The target was a bacterial transcriptional regulator of the Spx/MgsR family, possibly a single domain of the full protein.

Target sequence: MIFIEYPKCSTCQKAKKWLDEHNIDYVDRHIKEENPTADELKAWVKASGIEIKKLFNTSGMLYKSLNLKEKLPTMTDEEKFDLLATDGMLVKRPLIIDGNTVLIGFREAEWKKHFDIE

Starting sequence of the 72-residue minibinder: SIKERILDRLGEKLYGFLIEKLGIERKDIYVELEWNEKDEVDVDVEAPSMKLFERVMEVAEQAEEIAADFVQ

Co-folded model of the target and the binder:
Amino acid sequence: MIFIEYPKCSTCQKAKKWLDEHNIDYVDRHIKEENPTADELKAWVKASGIEIKKLFNTSGMLYKSLNLKEKLPTMTDEEKFDLLATDGMLVKRPLIIDGNTVLIGFREAEWKKHFDIE
Amino acid sequence: SIKERILDRLGEKLYGFLIEKLGIERKDIYVELEWNEKDEVDVDVEAPSMKLFERVMEVAEQAEEIAADFVQ
Repeated sequence: MIFIEYPKCSTCQKAKKWLDEHNIDYVDRHIKEENPTADELKAWVKASGIEIKKLFNTSGMLYKSLNLKEKLPTMTDEEKFDLLATDGMLVKRPLIIDGNTVLIGFREAEWKKHFDIE
Repeated sequence: SIKERILDRLGEKLYGFLIEKLGIERKDIYVELEWNEKDEVDVDVEAPSMKLFERVMEVAEQAEEIAADFVQ
């Protein structure tokens, strides 16, 4: 299981603490220094069936500065994957990649369900 | 939209809190706000250095409480 996160992000540190407190093993991957590739993103979407638009960090500084809210509706899926792969700060974090499941953002109720925790 | 305007106003309040509490300038941090599926606001704070970020984490719970009270 891969936990993809930005260390200087308060949500990611909360999620990391939650994983550790529940004794869940993971490989820690830095979203900026080891950013997701276009091929990885395609594979994750295909395996999980998630919407590609959910992978964008829409509240992020880079997303806003590139005016992506207006540009994304005109882009193909291939263009979106290529764009996400250019900079990990465009990708929503934290991410859990666990088999065919992708968890996007820290959603405690959703994570409890996935990890079969009460 | 109305929901975007609420986030803008909440952002101003959170920046004011963090600047005063931490003795920093607005440009020293970035606050990300997002509506979740429960109509609550998720608060994320980023800092450029690990030292500053450790101080941010000391007050992160208070920042979350401010956001929750603001949209209540």

The site centred on a target loop, Tyr6 to Cys9, leading into a helix that bore Ser10, Thr11, Gln13 and Lys14. It also took in the stretch from Asn57 to Met61 and the basic residues Lys64, Lys69, Lys92, Arg93 and Arg107. The binder met this surface mainly with two strands and its second helix. All structures and binding outcomes came from computed predictions, not from measurement. Each substitution was made in, and compared with, the best design so far, termed the reference.

## Trial 1: Asp44

Aspartate 44 to asparagine altered a residue in the binder's second strand that hydrogen-bonded to target Ser10 and Thr11 and formed a salt bridge with Arg93. When the binder carried asparagine, its predicted affinity rose, and the variant became the reference. The amide gave up the salt bridge but kept the hydrogen bonds, suggesting that these mattered more than charge. A neutral group may also have been easier to bury.

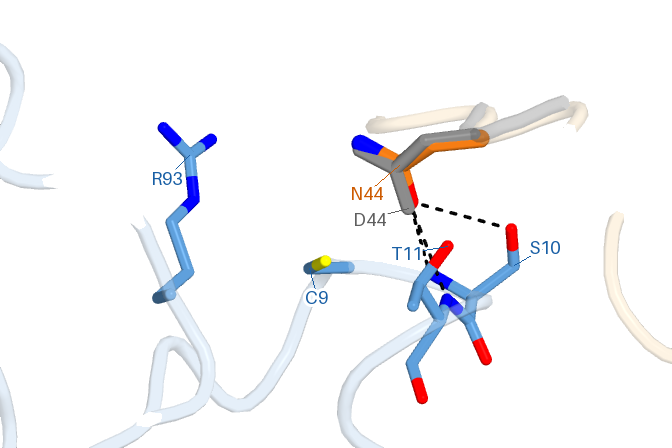
Aspartate 44 (old side chain, gray) to asparagine (new, orange), with target Cys9, Ser10, Thr11 and Arg93 in blue. Only one of the repeated predictions is pictured each time, with dashes for its possible hydrogen bonds; the text counts only contacts that most of the models share.

## Trial 2: Glu46

Glutamate 46 to lysine reversed the charge of a binder residue that lay against target Tyr6 and Cys9 and paired with Arg93. The exchange left a far weaker predicted binder and was rejected. No reliable bound arrangement emerged, although repulsion from target Arg93 was a plausible cause.

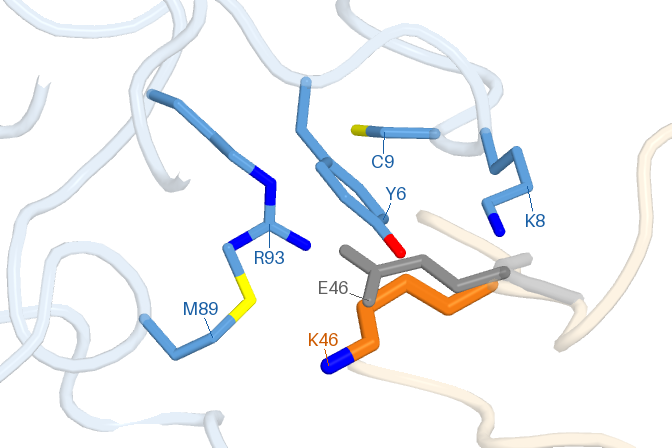
Glutamate 46 to lysine, with target Tyr6, Cys9 and Arg93.

## Trial 3: Phe53

Phenylalanine 53 to proline replaced a ring in the binder's second helix that rested on target Lys8, Cys9, Ser10 and Gln13. The substitution was predicted to be detrimental to binding and was dropped. Proline only grazed target Gln13, and binder Tyr30 lost its hydrogen bonds to the target backbone. Lost packing and a disturbed helix probably both contributed.

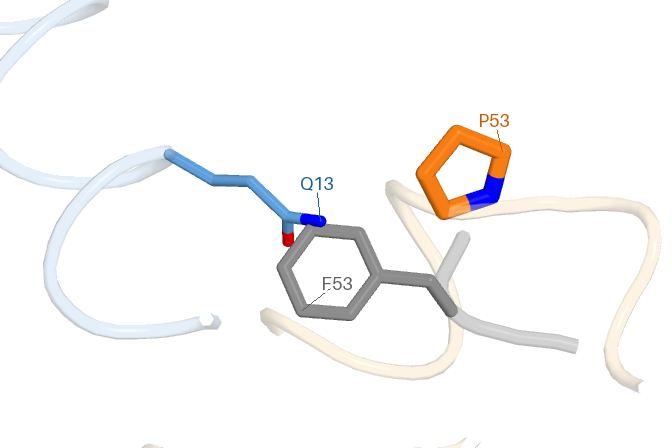
Phenylalanine 53 to proline near target Gln13, with the old binder superimposed on the new pose.

## Trial 4: Val45

Valine 45 to arginine changed a binder residue whose backbone hydrogen-bonded to target Ser10. Predicted binding dropped sharply, so valine stayed. The complex could not be modelled with confidence, but a long, positive side chain may have been hard to fit where the strand closely approached a basic surface.

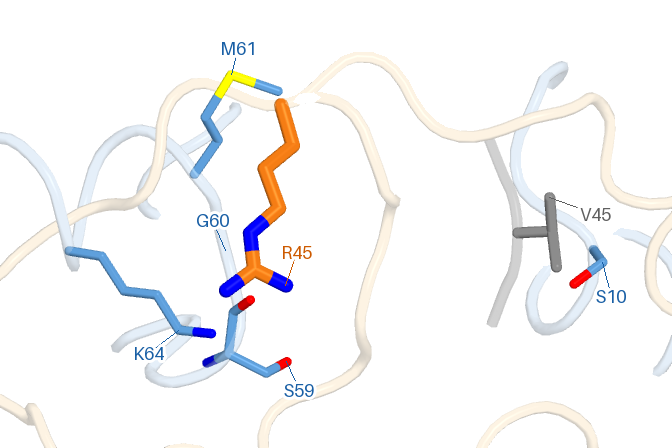
Valine 45 to arginine, superimposed on the earlier design's pose, with target Ser10, Ser59, Gly60, Met61 and Lys64.

## Trial 5: Glu37

Glutamate 37 to tryptophan replaced a binder loop residue that formed a salt bridge with target Arg107. The variant showed poorer predicted binding and was set aside. Tryptophan scarcely reached that arginine, so the cost may have come from placing a large, mostly nonpolar ring where it had little to cover.

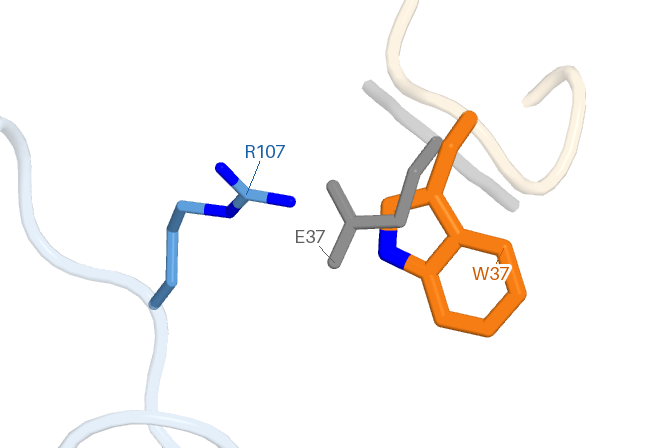
Glutamate 37 to tryptophan, with target Arg107.

## Trial 6: Ala60

Alanine 60 to isoleucine enlarged a residue in the binder's second helix that had no consistent target contact. With isoleucine in place, computed affinity increased, and this design became the reference. The new side chain settled against target Ser10. That packing apparently outweighed the polar contacts lost by binder Tyr30 and Glu32.

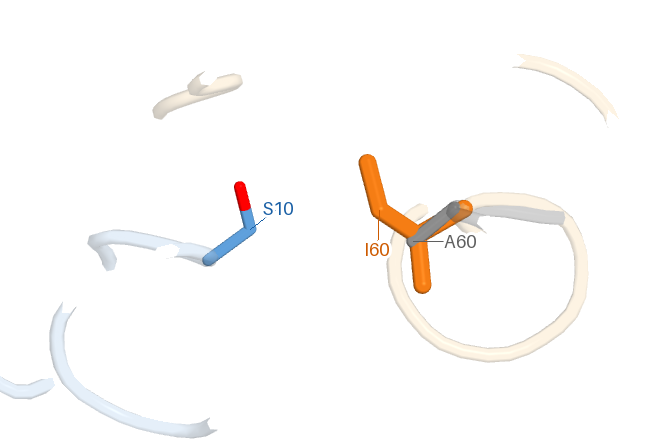
Alanine 60 to isoleucine, with target Ser10.

## Trial 7: Ala47

Alanine 47 to threonine altered a binder loop residue that shared a backbone hydrogen bond with target Lys8. After the exchange, the binder was predicted to bind much like the reference, which was retained. Threonine only brushed target Tyr6 and Lys8, while binder Glu37 gained a salt bridge with target Arg107, perhaps offsetting the lost bond.

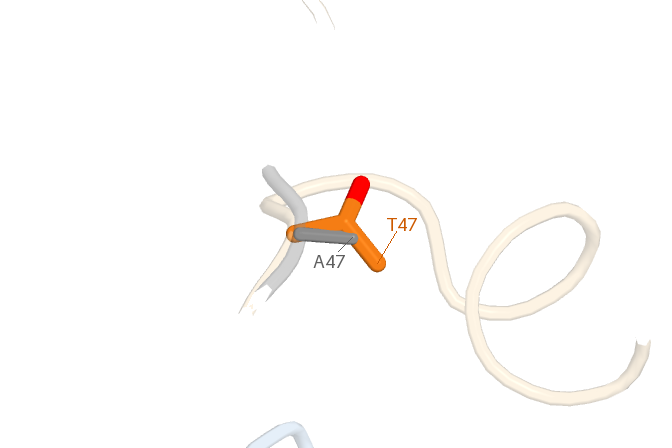
Alanine 47 to threonine, with no target residue near enough to be drawn.

## Trial 8: Glu46

Glutamate 46 to valine removed the binder acid that touched target Tyr6 and Cys9 and paired with Arg93. Applied to the reference, it was predicted to benefit binding and was carried forward. Valine stayed against target Tyr6, while binder Glu32 regained its salt bridge with target Arg93 and its contacts with Asn57 and Gly60. A compact nonpolar residue seemed to suit this position, with another acid available to serve the arginine.

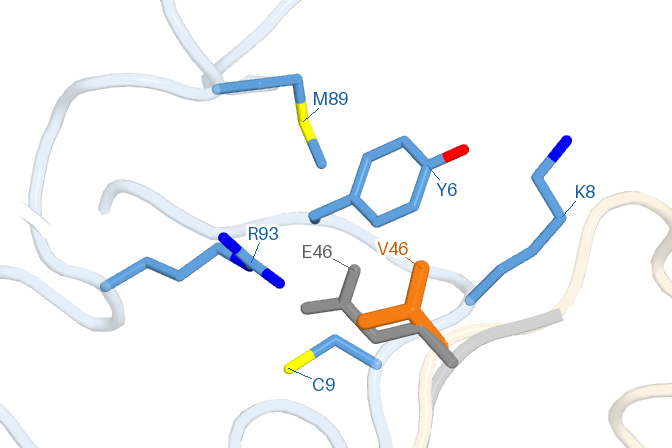
Glutamate 46 to valine, with target Tyr6, Cys9 and Arg93.

## Trial 9: Phe53

Phenylalanine 53 to methionine exchanged the binder ring covering target Lys8, Cys9, Ser10 and Gln13 for a flexible chain. Predicted binding rose greatly, making this the reference. Methionine covered the same residues, while binder Met50 now reached target Pro7 and binder Met57 reached target Gln13. The more adaptable side chain probably let the helix sit more snugly.

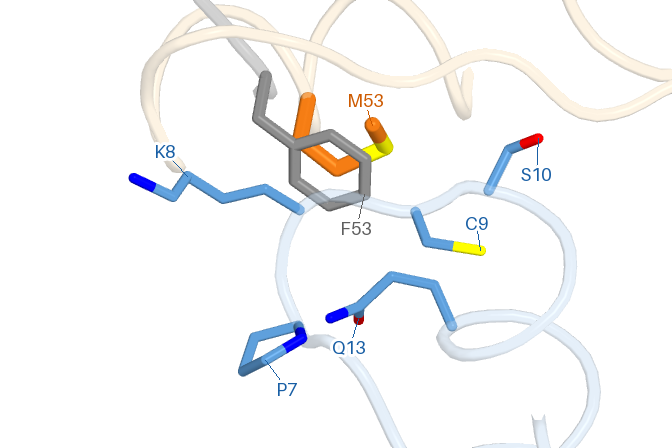
Phenylalanine 53 to methionine, with target Pro7, Lys8, Cys9, Ser10 and Gln13.

## Trial 10: Glu32

Glutamate 32 to glutamine neutralised a residue in the binder's first strand that hydrogen-bonded to target Asn57, lay on Ser59 and Gly60, and paired with Arg93. The variant showed essentially unchanged predicted binding and was not adopted. Glutamine hydrogen-bonded to target Asn57, Ser59 and Arg93, which may have compensated for the salt bridge.

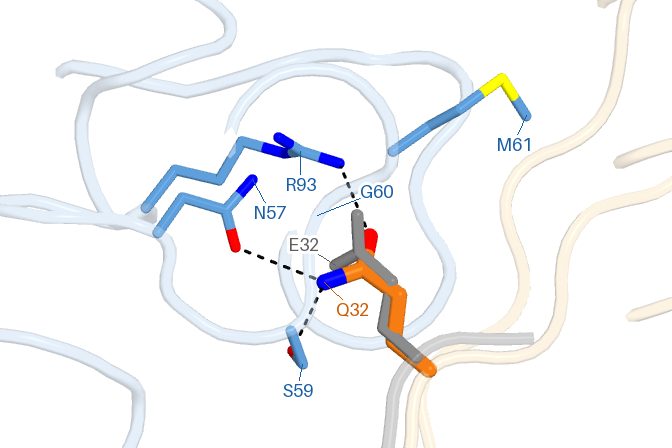
Glutamate 32 to glutamine, with target Asn57, Ser59, Gly60 and Arg93.

## Trial 11: Asn36

Asparagine 36 to tyrosine enlarged a binder strand residue in marginal contact with target Arg107. When the binder carried tyrosine, its expected affinity held steady, and the reference stood. The ring lay against the arginine, but this extra contact apparently added little.

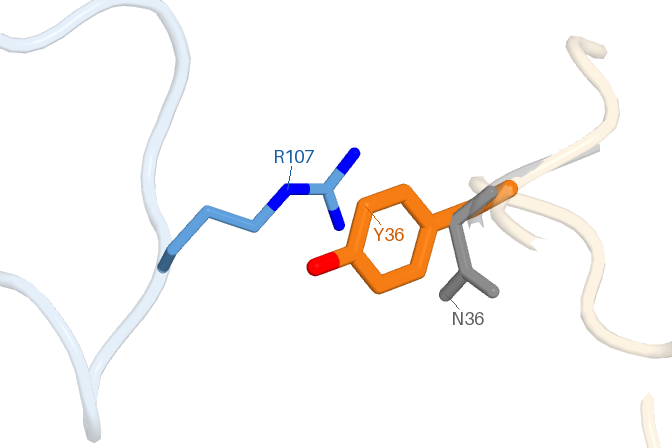
Asparagine 36 to tyrosine, with target Arg107.

## Trial 12: Glu4

Glutamate 4 to arginine reversed a charge in the binder's first helix that paired with target Lys69. The swap left predicted binding close to that of the reference and was not kept. Like charges now lay near each other, perhaps tolerated because solvent screened them.

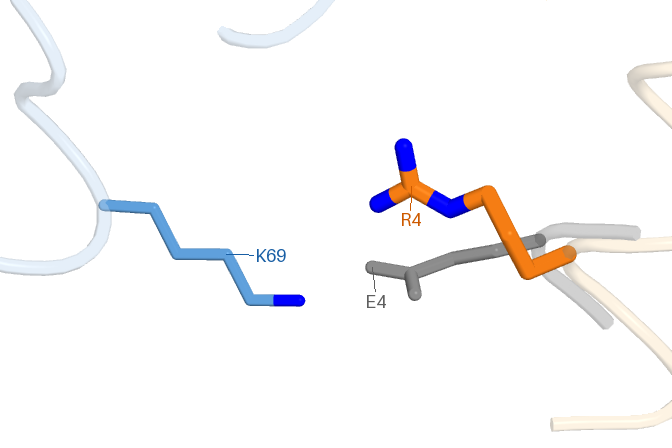
Glutamate 4 to arginine, with target Lys69.

## Trial 13: Glu37

Glutamate 37 to aspartate shortened a binder loop residue that by now only skimmed target Arg107. The substitution was predicted to be neutral for binding, and glutamate remained. Aspartate made no lasting contact, suggesting that tryptophan's earlier penalty need not have come from lost contact alone.

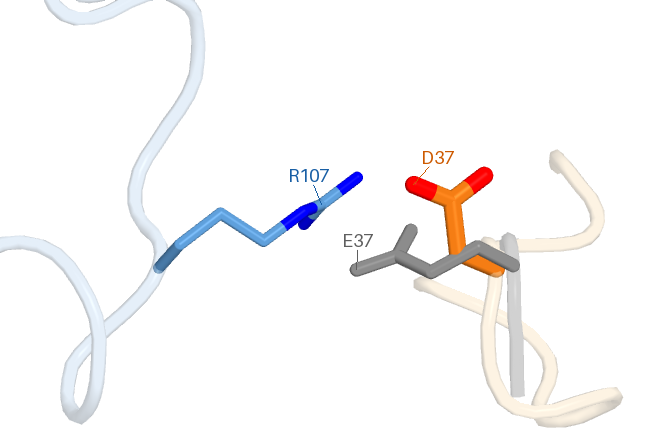
Glutamate 37 to aspartate, with target Arg107.

## Trial 14: Glu34

Glutamate 34 to aspartate shortened the acid in the binder's first strand that paired with target Lys92. Modelled binding stayed level, and the reference was unchanged. Aspartate preserved the salt bridge, which probably explained the tolerance; its added hydrogen bonds to target Thr58 and Ser59 brought no evident gain.

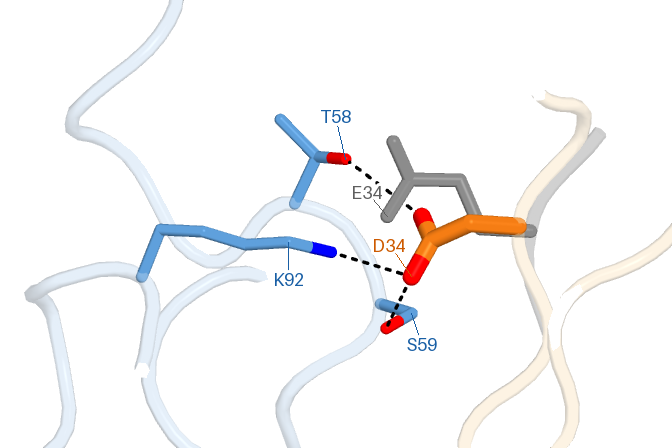
Glutamate 34 to aspartate, with target Thr58, Ser59 and Lys92.

## Trial 15: Glu34

Glutamate 34 to proline replaced the same binder partner of target Lys92. This variant showed weaker predicted binding and was discarded. Proline rested against target Ser59 but formed no salt bridge. Lacking a backbone amide hydrogen, it may also have disturbed the strand, and the two effects could not be separated.

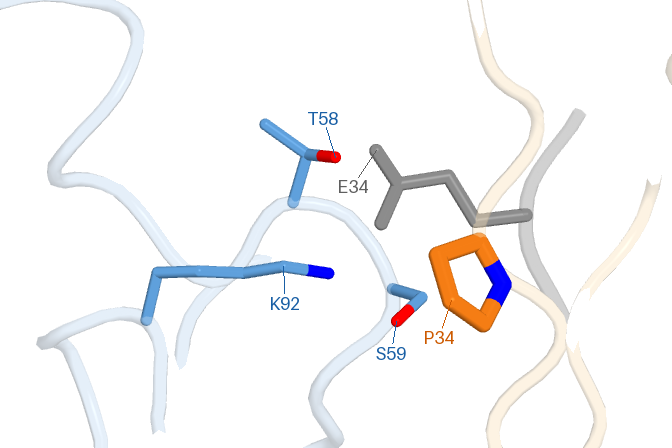
Glutamate 34 to proline, with target Thr58, Ser59 and Lys92.

## Trial 16: Ser49

Serine 49 to glutamate placed an acid at a binder loop position that lightly touched target Lys8. With glutamate present, predicted affinity held steady, so serine was retained. Contact with the lysine remained slight, and the opposite charges formed no salt bridge.

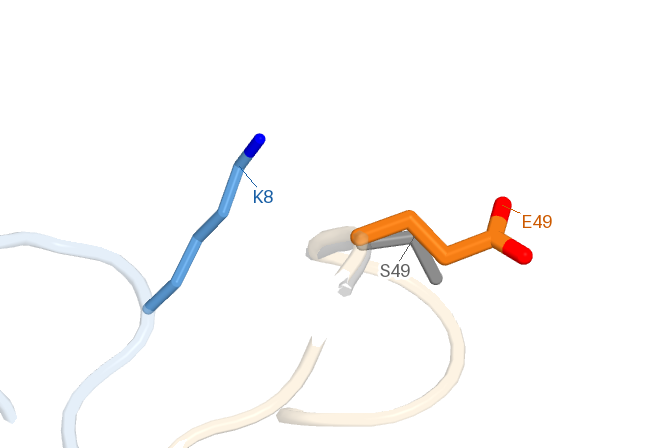
Serine 49 to glutamate, with target Lys8.

## Trial 17: Glu4

Glutamate 4 to methionine removed the binder charge paired with target Lys69. The resulting design was predicted to bind about as well as the reference and was not taken further. Methionine had no persistent target contact. Together with the arginine variant, this implied that the salt bridge was dispensable.

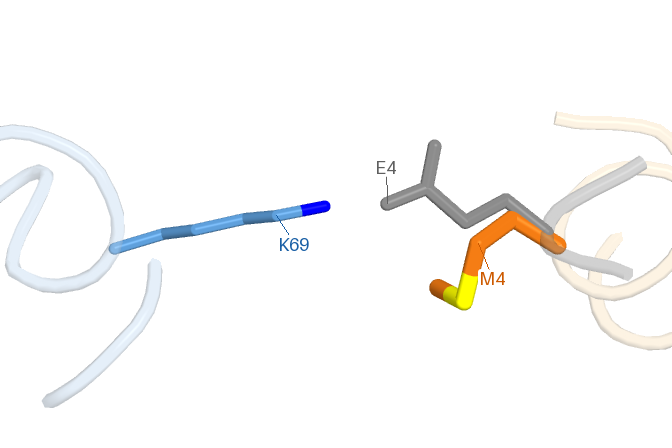
Glutamate 4 to methionine, with target Lys69.

## Trial 18: Val46

Valine 46 to tryptophan greatly enlarged the binder residue resting on target Tyr6. The change was predicted to impair binding, and valine was kept. Tryptophan hydrogen-bonded to target Tyr6 and lay against both it and Lys8, while binder Tyr30 lost contact with target Gly60. The contacts, mostly gains, did not explain the result, though the bulky ring may have strained the fit.

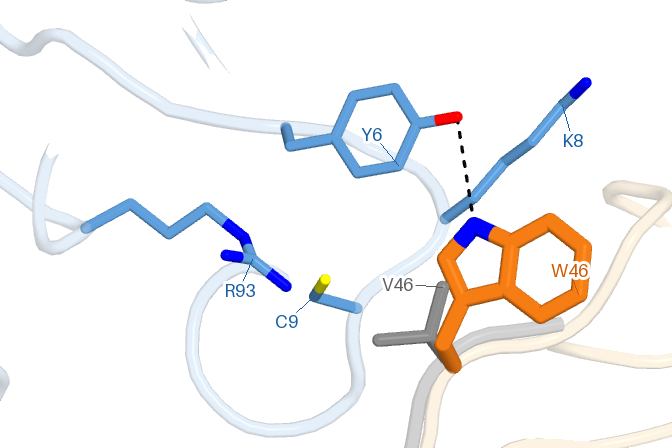
Valine 46 to tryptophan, with target Tyr6, Lys8, Cys9 and Arg93.

## Trial 19: Ser49

Serine 49 to aspartate put a shorter acid at the binder position that grazed target Lys8. Computed binding remained level, and serine again stayed. Like glutamate, aspartate hardly engaged the lysine, suggesting that the position was poorly placed for charge pairing.

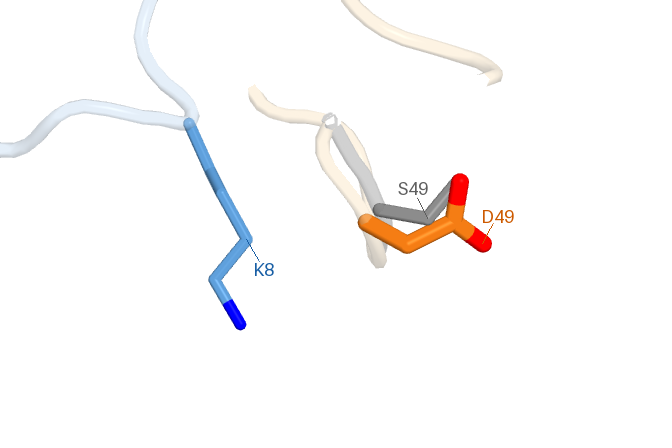
Serine 49 to aspartate, with target Lys8.

## The interface as a whole

The best design was that of trial 9, which combined aspartate 44 to asparagine, glutamate 46 to valine, phenylalanine 53 to methionine and alanine 60 to isoleucine. It was predicted to bind far better than the starting design, and its interface was modelled with confidence.

Final sequence: SIKERILDRLGEKLYGFLIEKLGIERKDIYVELEWNEKDEVDVNVVAPSMKLMERVMEVIEQAEEIAADFVQ

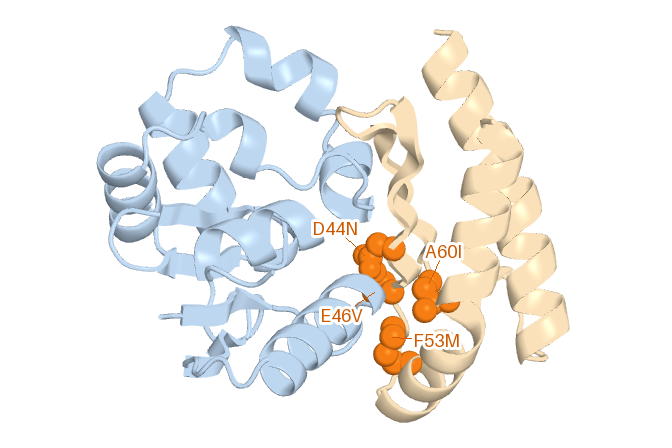
The final complex, with the target in pale blue, the binder in pale orange and the side chains that differ from the start as orange spheres.

The predictions favoured a binder that fitted closely around target Tyr6 to Gln13. On the binder, this meant a neutral hydrogen-bonding amide at position 44, a compact nonpolar residue at 46, and backbone hydrogen bonds from Val45 and Ala47. The second helix supplied nonpolar packing, best with flexible methionine at 53 and isoleucine at 60, supported by Met50 and Met57.

Around this core, binder Glu32 and Glu34 met target Arg93 and Lys92, with glutamine serving equally at 32 and aspartate at 34. Binder Tyr30 covered target Gly60 and Met61, and binder Asp42 and Glu64 paired with target Arg107 and Lys14, although these positions were never varied. Binder positions 4, 36 and 49 were indifferent to the substitutions tried. The predictions disfavoured long positive side chains at 45 and 46, tryptophan at 37 and 46, and proline within the strand at 34 or the helix at 53.